A methionine sits among the helices of this site, flanked by an isoleucine, a threonine and a leucine, with charged residues and short loops nearby. It belongs to our target, an ATPase from Gammaproteobacteria, and facing it is a 71-residue minibinder that presents two helices. All structures and outcomes here are computed rather than measured, so read every change in binding as a prediction.

Target sequence: MQSLSPTSRYLSSLKEGSHQPDDVQREAVSRLDTIYQELQNKPSVAPQTGGGLRAKFGKLLGKREPVAETAAVRGLYMWGGVGRGKTWLMDLFYQSLPGERKQRLHFHRFMLRVHEELTTLQGHSDPLEIVADRFKAETDVLCFDEFFVSDITDAMLLGGLMKALFARGITLVATSNILPDELYRNGLQRARFLPAIDAIKQHCDVMNVDAGIDYRLRTLTQAHLWLSPLNAETQQQMDKLWLALAGAKREQMPTLEINHPPAADAGR

Starting binder: SNKNLTKEERKREEKQRLNLEFAKEFMKYEKLKEKIERKKGGGEDGSEEEERELRQKWKYLMKLLKKIRAI

The two are predicted to dock like this:
Amino acid sequence: MQSLSPTSRYLSSLKEGSHQPDDVQREAVSRLDTIYQELQNKPSVAPQTGGGLRAKFGKLLGKREPVAETAAVRGLYMWGGVGRGKTWLMDLFYQSLPGERKQRLHFHRFMLRVHEELTTLQGHSDPLEIVADRFKAETDVLCFDEFFVSDITDAMLLGGLMKALFARGITLVATSNILPDELYRNGLQRARFLPAIDAIKQHCDVMNVDAGIDYRLRTLTQAHLWLSPLNAETQQQMDKLWLALAGAKREQMPTLEINHPPAADAGR
Amino acid sequence: SNKNLTKEERKREEKQRLNLEFAKEFMKYEKLKEKIERKKGGGEDGSEEEERELRQKWKYLMKLLKKIRAI
Repeated sequence: MQSLSPTSRYLSSLKEGSHQPDDVQREAVSRLDTIYQELQNKPSVAPQTGGGLRAKFGKLLGKREPVAETAAVRGLYMWGGVGRGKTWLMDLFYQSLPGERKQRLHFHRFMLRVHEELTTLQGHSDPLEIVADRFKAETDVLCFDEFFVSDITDAMLLGGLMKALFARGITLVATSNILPDELYRNGLQRARFLPAIDAIKQHCDVMNVDAGIDYRLRTLTQAHLWLSPLNAETQQQMDKLWLALAGAKREQMPTLEINHPPAADAGR
Repeated sequence: SNKNLTKEERKREEKQRLNLEFAKEFMKYEKLKEKIERKKGGGEDGSEEEERELRQKWKYLMKLLKKIRAI
């Protein structure tokens, strides 16, 4: 029996009154439903090394056969200023997928897992390809929540890793506050991250999912806040706001008024 | 000079130094990997020496990564 489609889950949420109708969200659901349908029509196989003879023969030929990119289902990269809408849409899609060959990860947790995997591969000459093989063994679909890159080490690893994941036919659905061209924008050695941006744009549709918010009006409101008298406390708040505008600490801006624990919602 | 830096500023400078070293060495690793891949594509086996060098470069990269994460 098929699970409920992303469209069915969306319509159910509208009828229950948990979300308001939104043309941008409807378009996102339509794209997610298309991905859902295409994944149902694609054969779901883990990467296979042949028996002992084929594995040995592949090594003698210099490595594994080229990984075919045909049959990869294009994903969706949803970006915008309100994470609850993006995450909710991604989770409608994620929950609609039948079976267990799917993973939903906060991007920070994905990178932690990558680092852990890499520490077990010190004796290998091509560890990023092996990590991609390990992900493909378990999944056809990765859903990343809050895609964001701030460390040069992550940026350089992602340049190779994203290509390796997509080459294995893994479909990506991601949420971010930042469009791909702005990921790691002011980072050191950014040119080495550009292949990851290109891979995302090649393998995903990129969509802004803001609910029709007029950014010009919000900018004028924020300018009033910035004219407050400068002191040490105000300077610290301006520094934190600057980080949030760069997309690194957005959740913490609301909590500065309340002083809540920083790690409470890492799994959303 | 380092003599005027706070403990936190010294940590940030050390992390930046390690990040730059990681980037430099990762580019060397990628160049060697690409070289080996071209040899295999031309029907030639990569030399065991080059494969060993690639593994050694990766091992060093992981040592750098561990240091960076500890800061």

The binder's first helix lies across that methionine, the target's M156, and its neighbors I152, T153 and L157. The second helix runs past the target's H115, L118 and the loop around S125. Each design mutates the best binder so far, called the parent sequence, and is compared with it.

## Design 1: positions 26 and 30

The binder changes from F to M at position 26 and from E to R at position 30. F26 rests against the target's M156 and L157, while E30 forms a salt bridge with its R192.

Built from the parent sequence, this variant is predicted to be a far weaker binder, and it is dropped. It finds no reliable placement on the target. Losing an aromatic ring could hurt, as could setting one arginine opposite another, but the effects can't be separated.

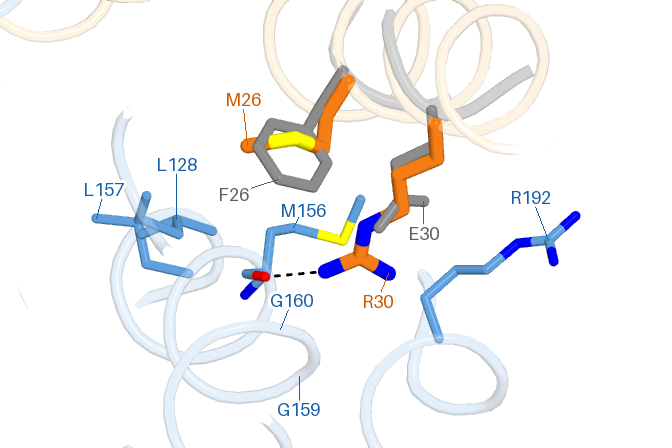
F to M at position 26 and E to R at position 30, near the target's M156, L157 and R192, with old side chains in gray, new ones in orange and target residues in blue. Dashes in these pictures mark polar contacts in a single prediction; some don't hold up in repeat predictions, and the text doesn't count them.

## Design 2: position 51

The mutation is E to Q at position 51, in the second helix, where the glutamate hydrogen-bonds to the target's S125.

Predicted binding is about flat against the parent sequence, which stays. Q51 only grazes S125, suggesting that the hydrogen bond contributes little.

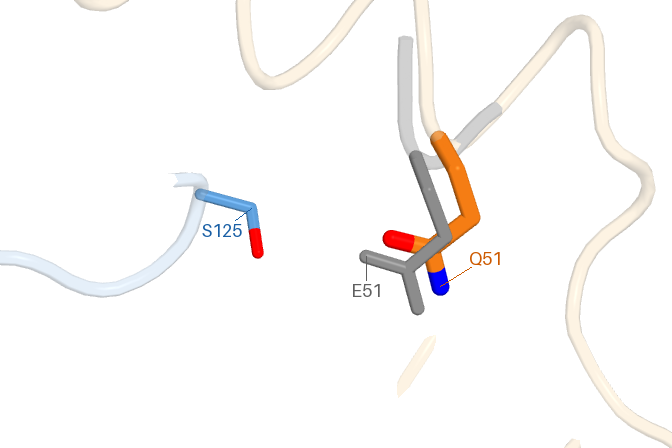
E to Q at position 51, beside the target's S125.

## Design 3: position 22

Next is F to S at position 22. This first-helix phenylalanine lies against the target's T153 and M156.

Modeled with the target, the variant appears to bind far more weakly and is set aside. Its position on the target becomes uncertain, probably because a small, polar serine cannot cover the surface the ring did.

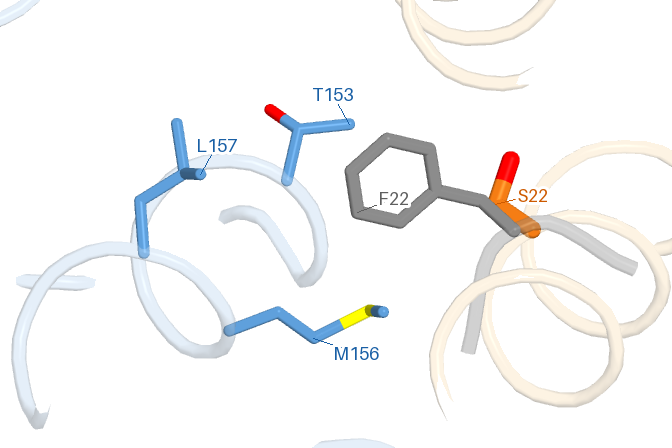
F to S at position 22, with the target's T153, M156 and L157.

## Design 4: position 58

In the second helix, the binder goes from W to S at position 58. The tryptophan leans on the target's L118 and P127.

The sequence containing this mutation is predicted to bind more tightly and becomes the parent sequence. S58 hydrogen-bonds to the backbone of the target's H124. Elsewhere, the binder's N19 gains a hydrogen bond to T153, M27 reaches M156 and Y29 settles against S125, although L65 loses touch with T153. A small polar side chain may suit the exposed loop backbone and let both helices seat better.

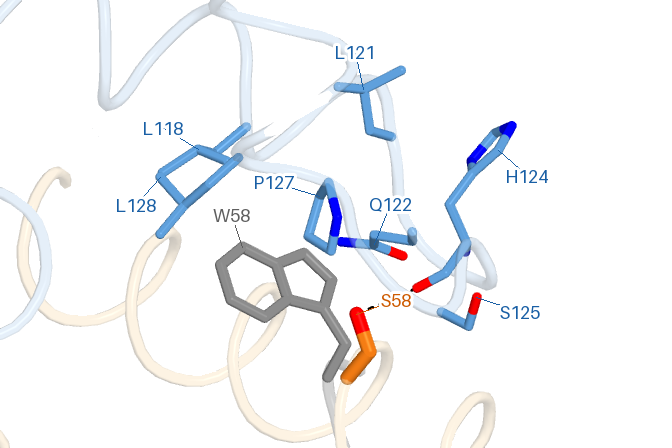
W to S at position 58, with the target's L118, H124, S125 and P127.

## Design 5: position 22

Here the mutation is F to N at position 22, whose ring now contacts the target's T153 and L157.

The predicted binding outlook is strongly negative, so F22 stays. As with serine, no dependable binding arrangement emerges. Asparagine is larger but still polar, which suggests this spot needs a broad hydrophobic side chain.

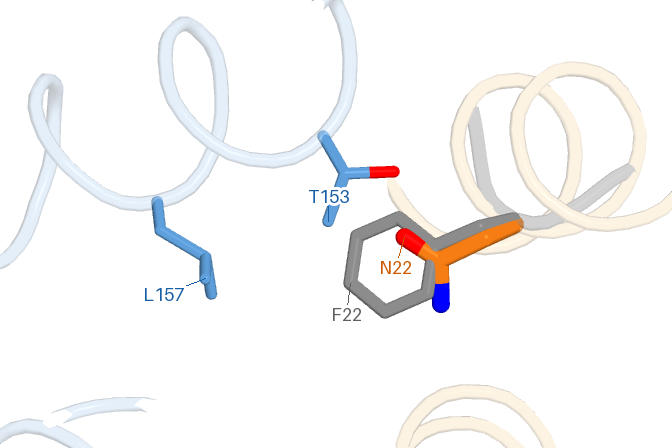
F to N at position 22, near the target's T153 and L157.

## Design 6: position 26

This design changes F to P at position 26, where the parent sequence touches the target's M156.

The variant is expected to be much the weaker binder and is discarded. The model cannot place it with confidence. Proline removes the ring and also lacks the backbone NH that a helix uses for hydrogen bonding, so it may damage both the contact and the helix.

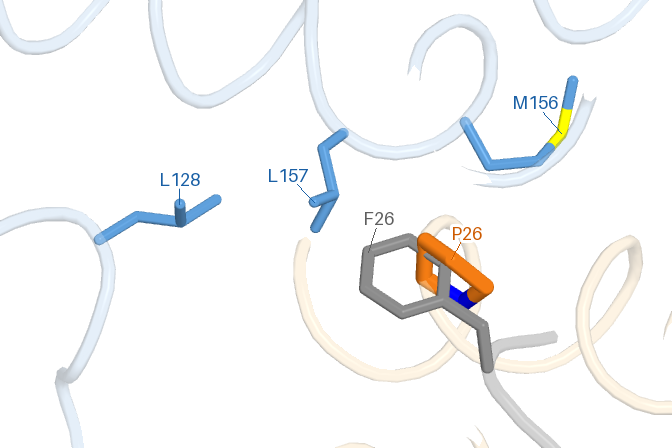
F to P at position 26, with the target's L128, M156 and L157.

## Design 7: position 58

The mutation is S to L at position 58, replacing the serine that hydrogen-bonds to the target's H124 backbone.

Computed binding is down against the parent sequence, so the serine stays. L58 contacts P127, and the binder's L65 picks up T119. However, the binder's N19 loses I152, and both Y29 and R55 lose their packing with S125. Leucine's side chain cannot make the hydrogen bond and, like tryptophan, may be too bulky beside this loop.

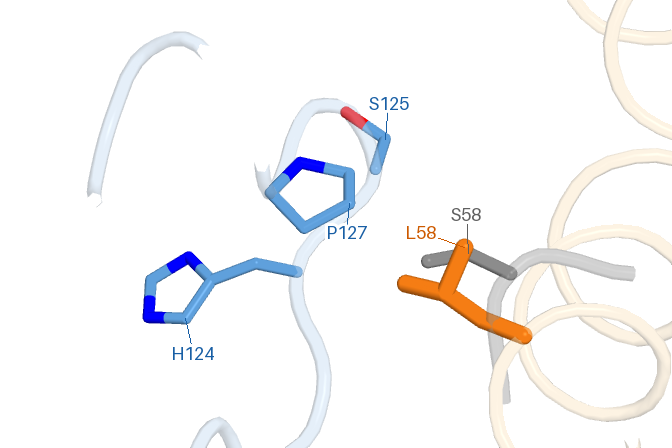
S to L at position 58, with the target's H124, S125 and P127.

## Design 8: positions 23 and 58

Two mutations come together: A to L at position 23 and S to Y at position 58. A23 nestles against the target's I152 and M156, while S58 bonds to its H124 backbone.

In the modeled complex, the variant looks like a far weaker binder, and neither mutation is kept. L23 adds a contact with Q189, and Y58 hydrogen-bonds to the L118 backbone while touching Q122 and P127. But the binder shifts. Its L65 regains T153, while N19 loses its hydrogen bond to T153, F22 loses L157 and M27 loses M156. Extra bulk at either position could be prying it out of place.

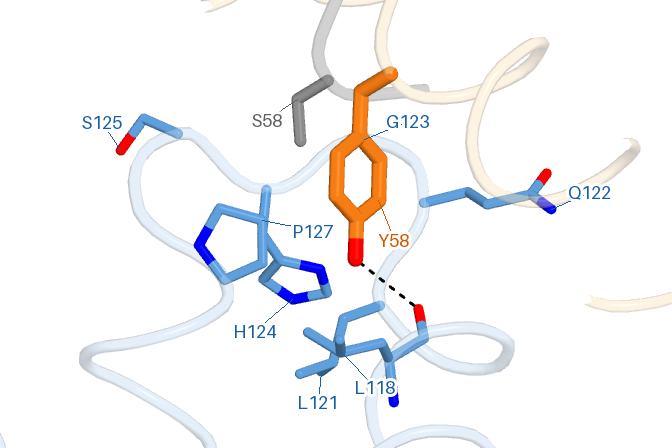
S to Y at position 58, with the target's L118, Q122, H124 and P127.

## Design 9: position 26

Now comes F to N at position 26, replacing the ring that sits on the target's M156.

This sequence is predicted to bind more loosely and is not carried forward. N26 hardly reaches M156, and the binder's M27 loses that residue too. A short polar amide seems a poor partner for methionine's greasy side chain.

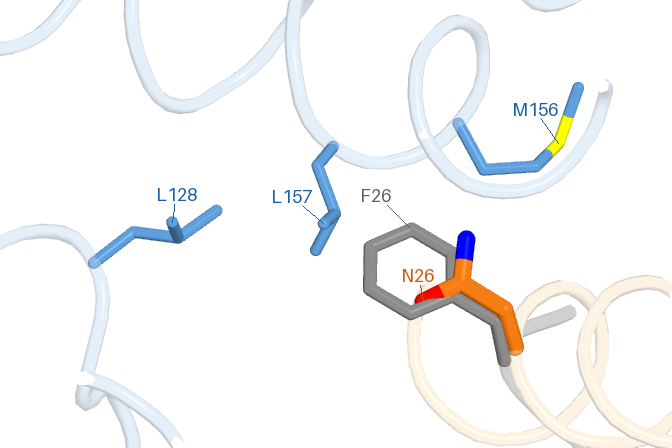
F to N at position 26, facing the target's L128, M156 and L157.

## Design 10: positions 19 and 27

The first helix changes from N to K at position 19 and from M to I at position 27. N19 touches the target's I152 and hydrogen-bonds to T153, while M27 contacts M156, Q189 and R192.

The predicted outlook for binding is positive, and both mutations enter the parent sequence. K19 lies along D151 and T153, forming a salt bridge with D151. I27 keeps Q189 and R192 but gives up M156. The binder's F26 regains L157, though its K31 now sits near the like-charged R192. The salt bridge is a plausible reason for the gain, but neither mutation is tested alone.

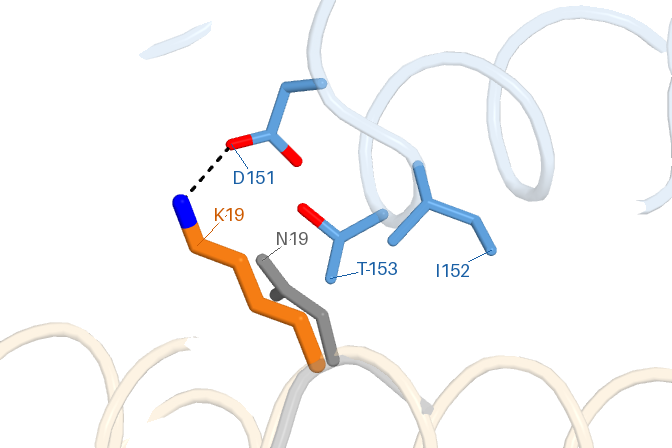
N to K at position 19, with the target's D151, I152 and T153.

## Design 11: positions 25 and 56

The mutations are E to N at position 25 and Q to A at position 56, one in each helix. Neither original residue makes lasting contact with the target.

The variant is predicted to be neither stronger nor weaker, so the parent sequence stands. Both replacements also stay clear of the target, which likely explains the result.

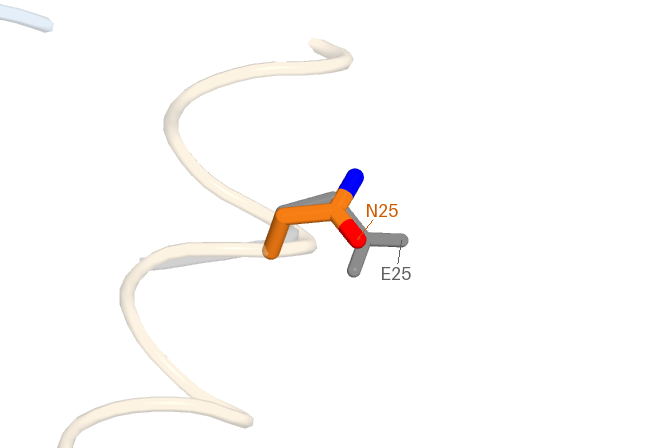
E to N at position 25, with no target residue close enough to draw.

## Design 12: position 13

This design has E to V at position 13, a first-helix residue outside the interface.

Expected binding is level with the parent sequence, and the mutation is left behind. Valine makes no steady contact either, so its hydrophobic surface apparently has nothing to cover.

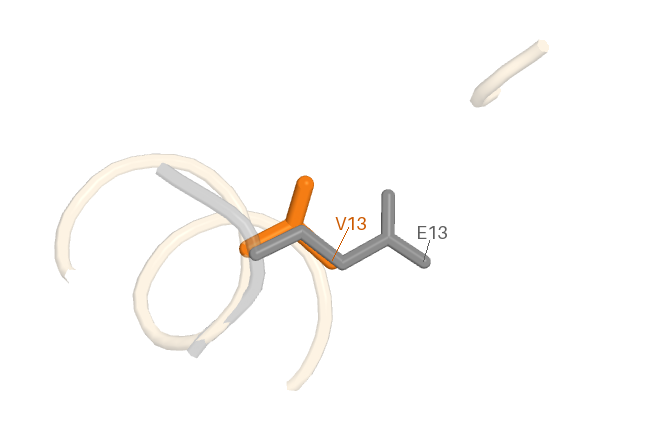
E to V at position 13, with no target residue within drawing range.

## Design 13: positions 33 and 56

Here K to R at position 33 joins Q to A at position 56. K33 lies against the target's D126 and forms a salt bridge with it, while Q56 has no regular partner on the target.

Modeled in complex, the variant seems no different as a binder and is not adopted. R33 only brushes D126, and A56 remains out of contact. The binder's E34 gains a salt bridge with R192, its E37 is no longer close to D126, and its S58 loses packing with S125. These gains and losses may cancel.

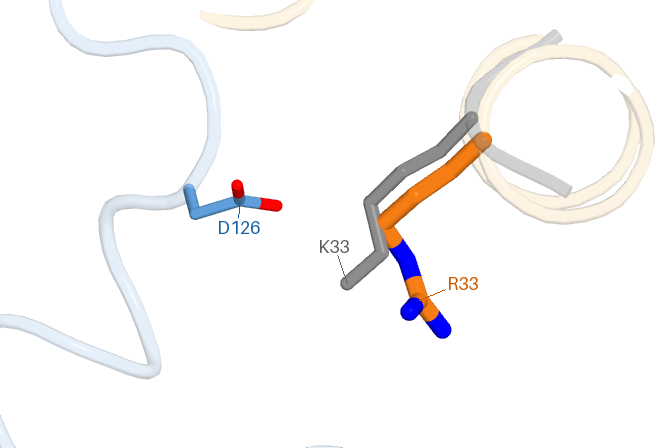
K to R at position 33, beside the target's D126.

## Design 14: position 52

The mutation is R to A at position 52, in the second helix. The arginine has no persistent contact with the target.

The sequence is predicted to bind about as tightly as before, and the parent sequence remains. Alanine stays off the target too, so the long charged side chain appears dispensable for binding.

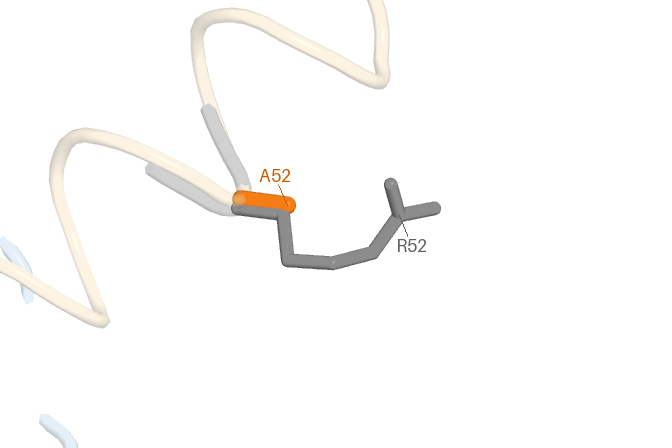
R to A at position 52, with no target residue near enough to show.

## Design 15: positions 21 and 37

The first helix takes E to L at position 21 and E to R at position 37. E21 is away from the interface, while E37 sits near the target's D126, another negative charge.

The computed binding outlook is neutral, and neither mutation is retained. The like-charge pairing disappears, but neither R37 nor L21 engages the target. Any repulsion was probably mild.

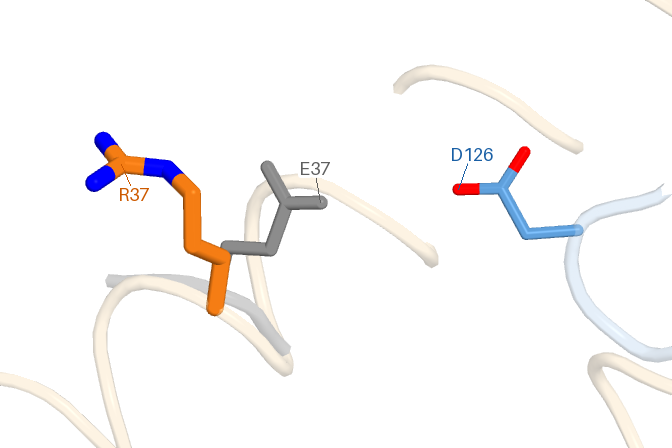
E to R at position 37, with the target's D126.

## Design 16: positions 16 and 21

This design combines Q to E at position 16 with E to L at position 21. Both first-helix residues lack steady target contacts.

Built from the parent sequence, the variant is expected to bind about equally well and does not replace it. Neither new side chain reaches the target. The binder's E34 again forms a salt bridge with R192, with no evident benefit.

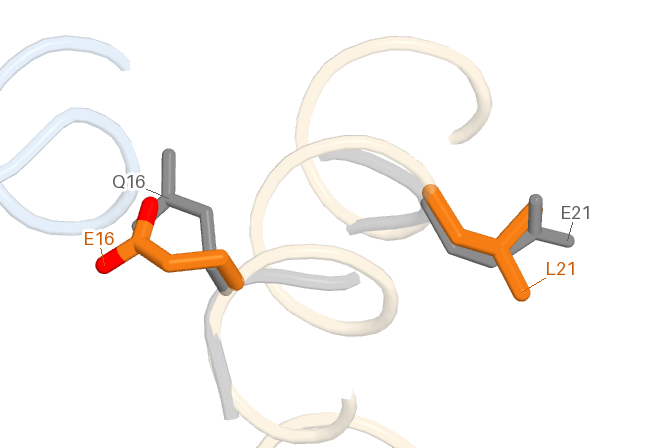
Q to E at position 16 and E to L at position 21, with no target residue close enough to draw.

## What the target wants

The best binder overall is design 10, which carries W to S at position 58, N to K at position 19 and M to I at position 27. It is predicted to bind far better than the starting sequence, and its modeled interface is confident.

Final binder: SNKNLTKEERKREEKQRLKLEFAKEFIKYEKLKEKIERKKGGGEDGSEEEERELRQKSKYLMKLLKKIRAI

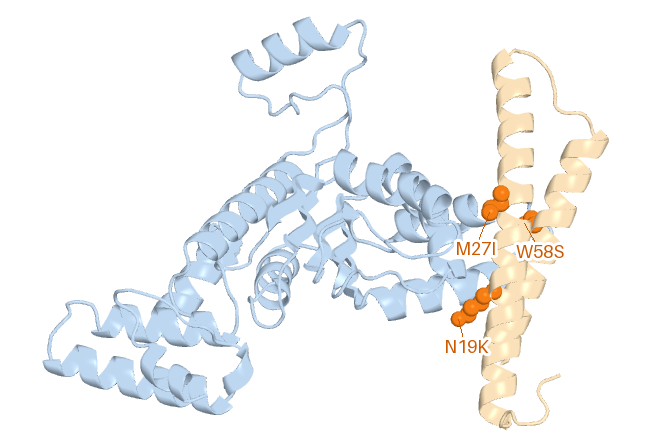
The final complex, with the target in pale blue, the binder in pale orange and side chains that differ from the start as orange spheres.

The predictions favor a hydrophobic center on the first helix, with F22 and F26 covering the target's T153, M156 and L157. Between them, A23 fits against I152 and M156, though its enlargement is only tested alongside another mutation.

Around that center, the favored design pairs the binder's K19 with D151, E30 with R192 and K33 with D126, while I27 rests on Q189 and R192. These pairings have less direct support than the phenylalanines, because none is changed in isolation.

On the second helix, the predictions favor a small polar residue at position 58, where serine bonds to the target's H124 backbone. The binder's M62 and L65 supply the hydrophobic cover for L118. Mutations away from the interface make little predicted difference. The changes to avoid are polar replacements for either phenylalanine, proline at position 26 and bulky side chains at position 58.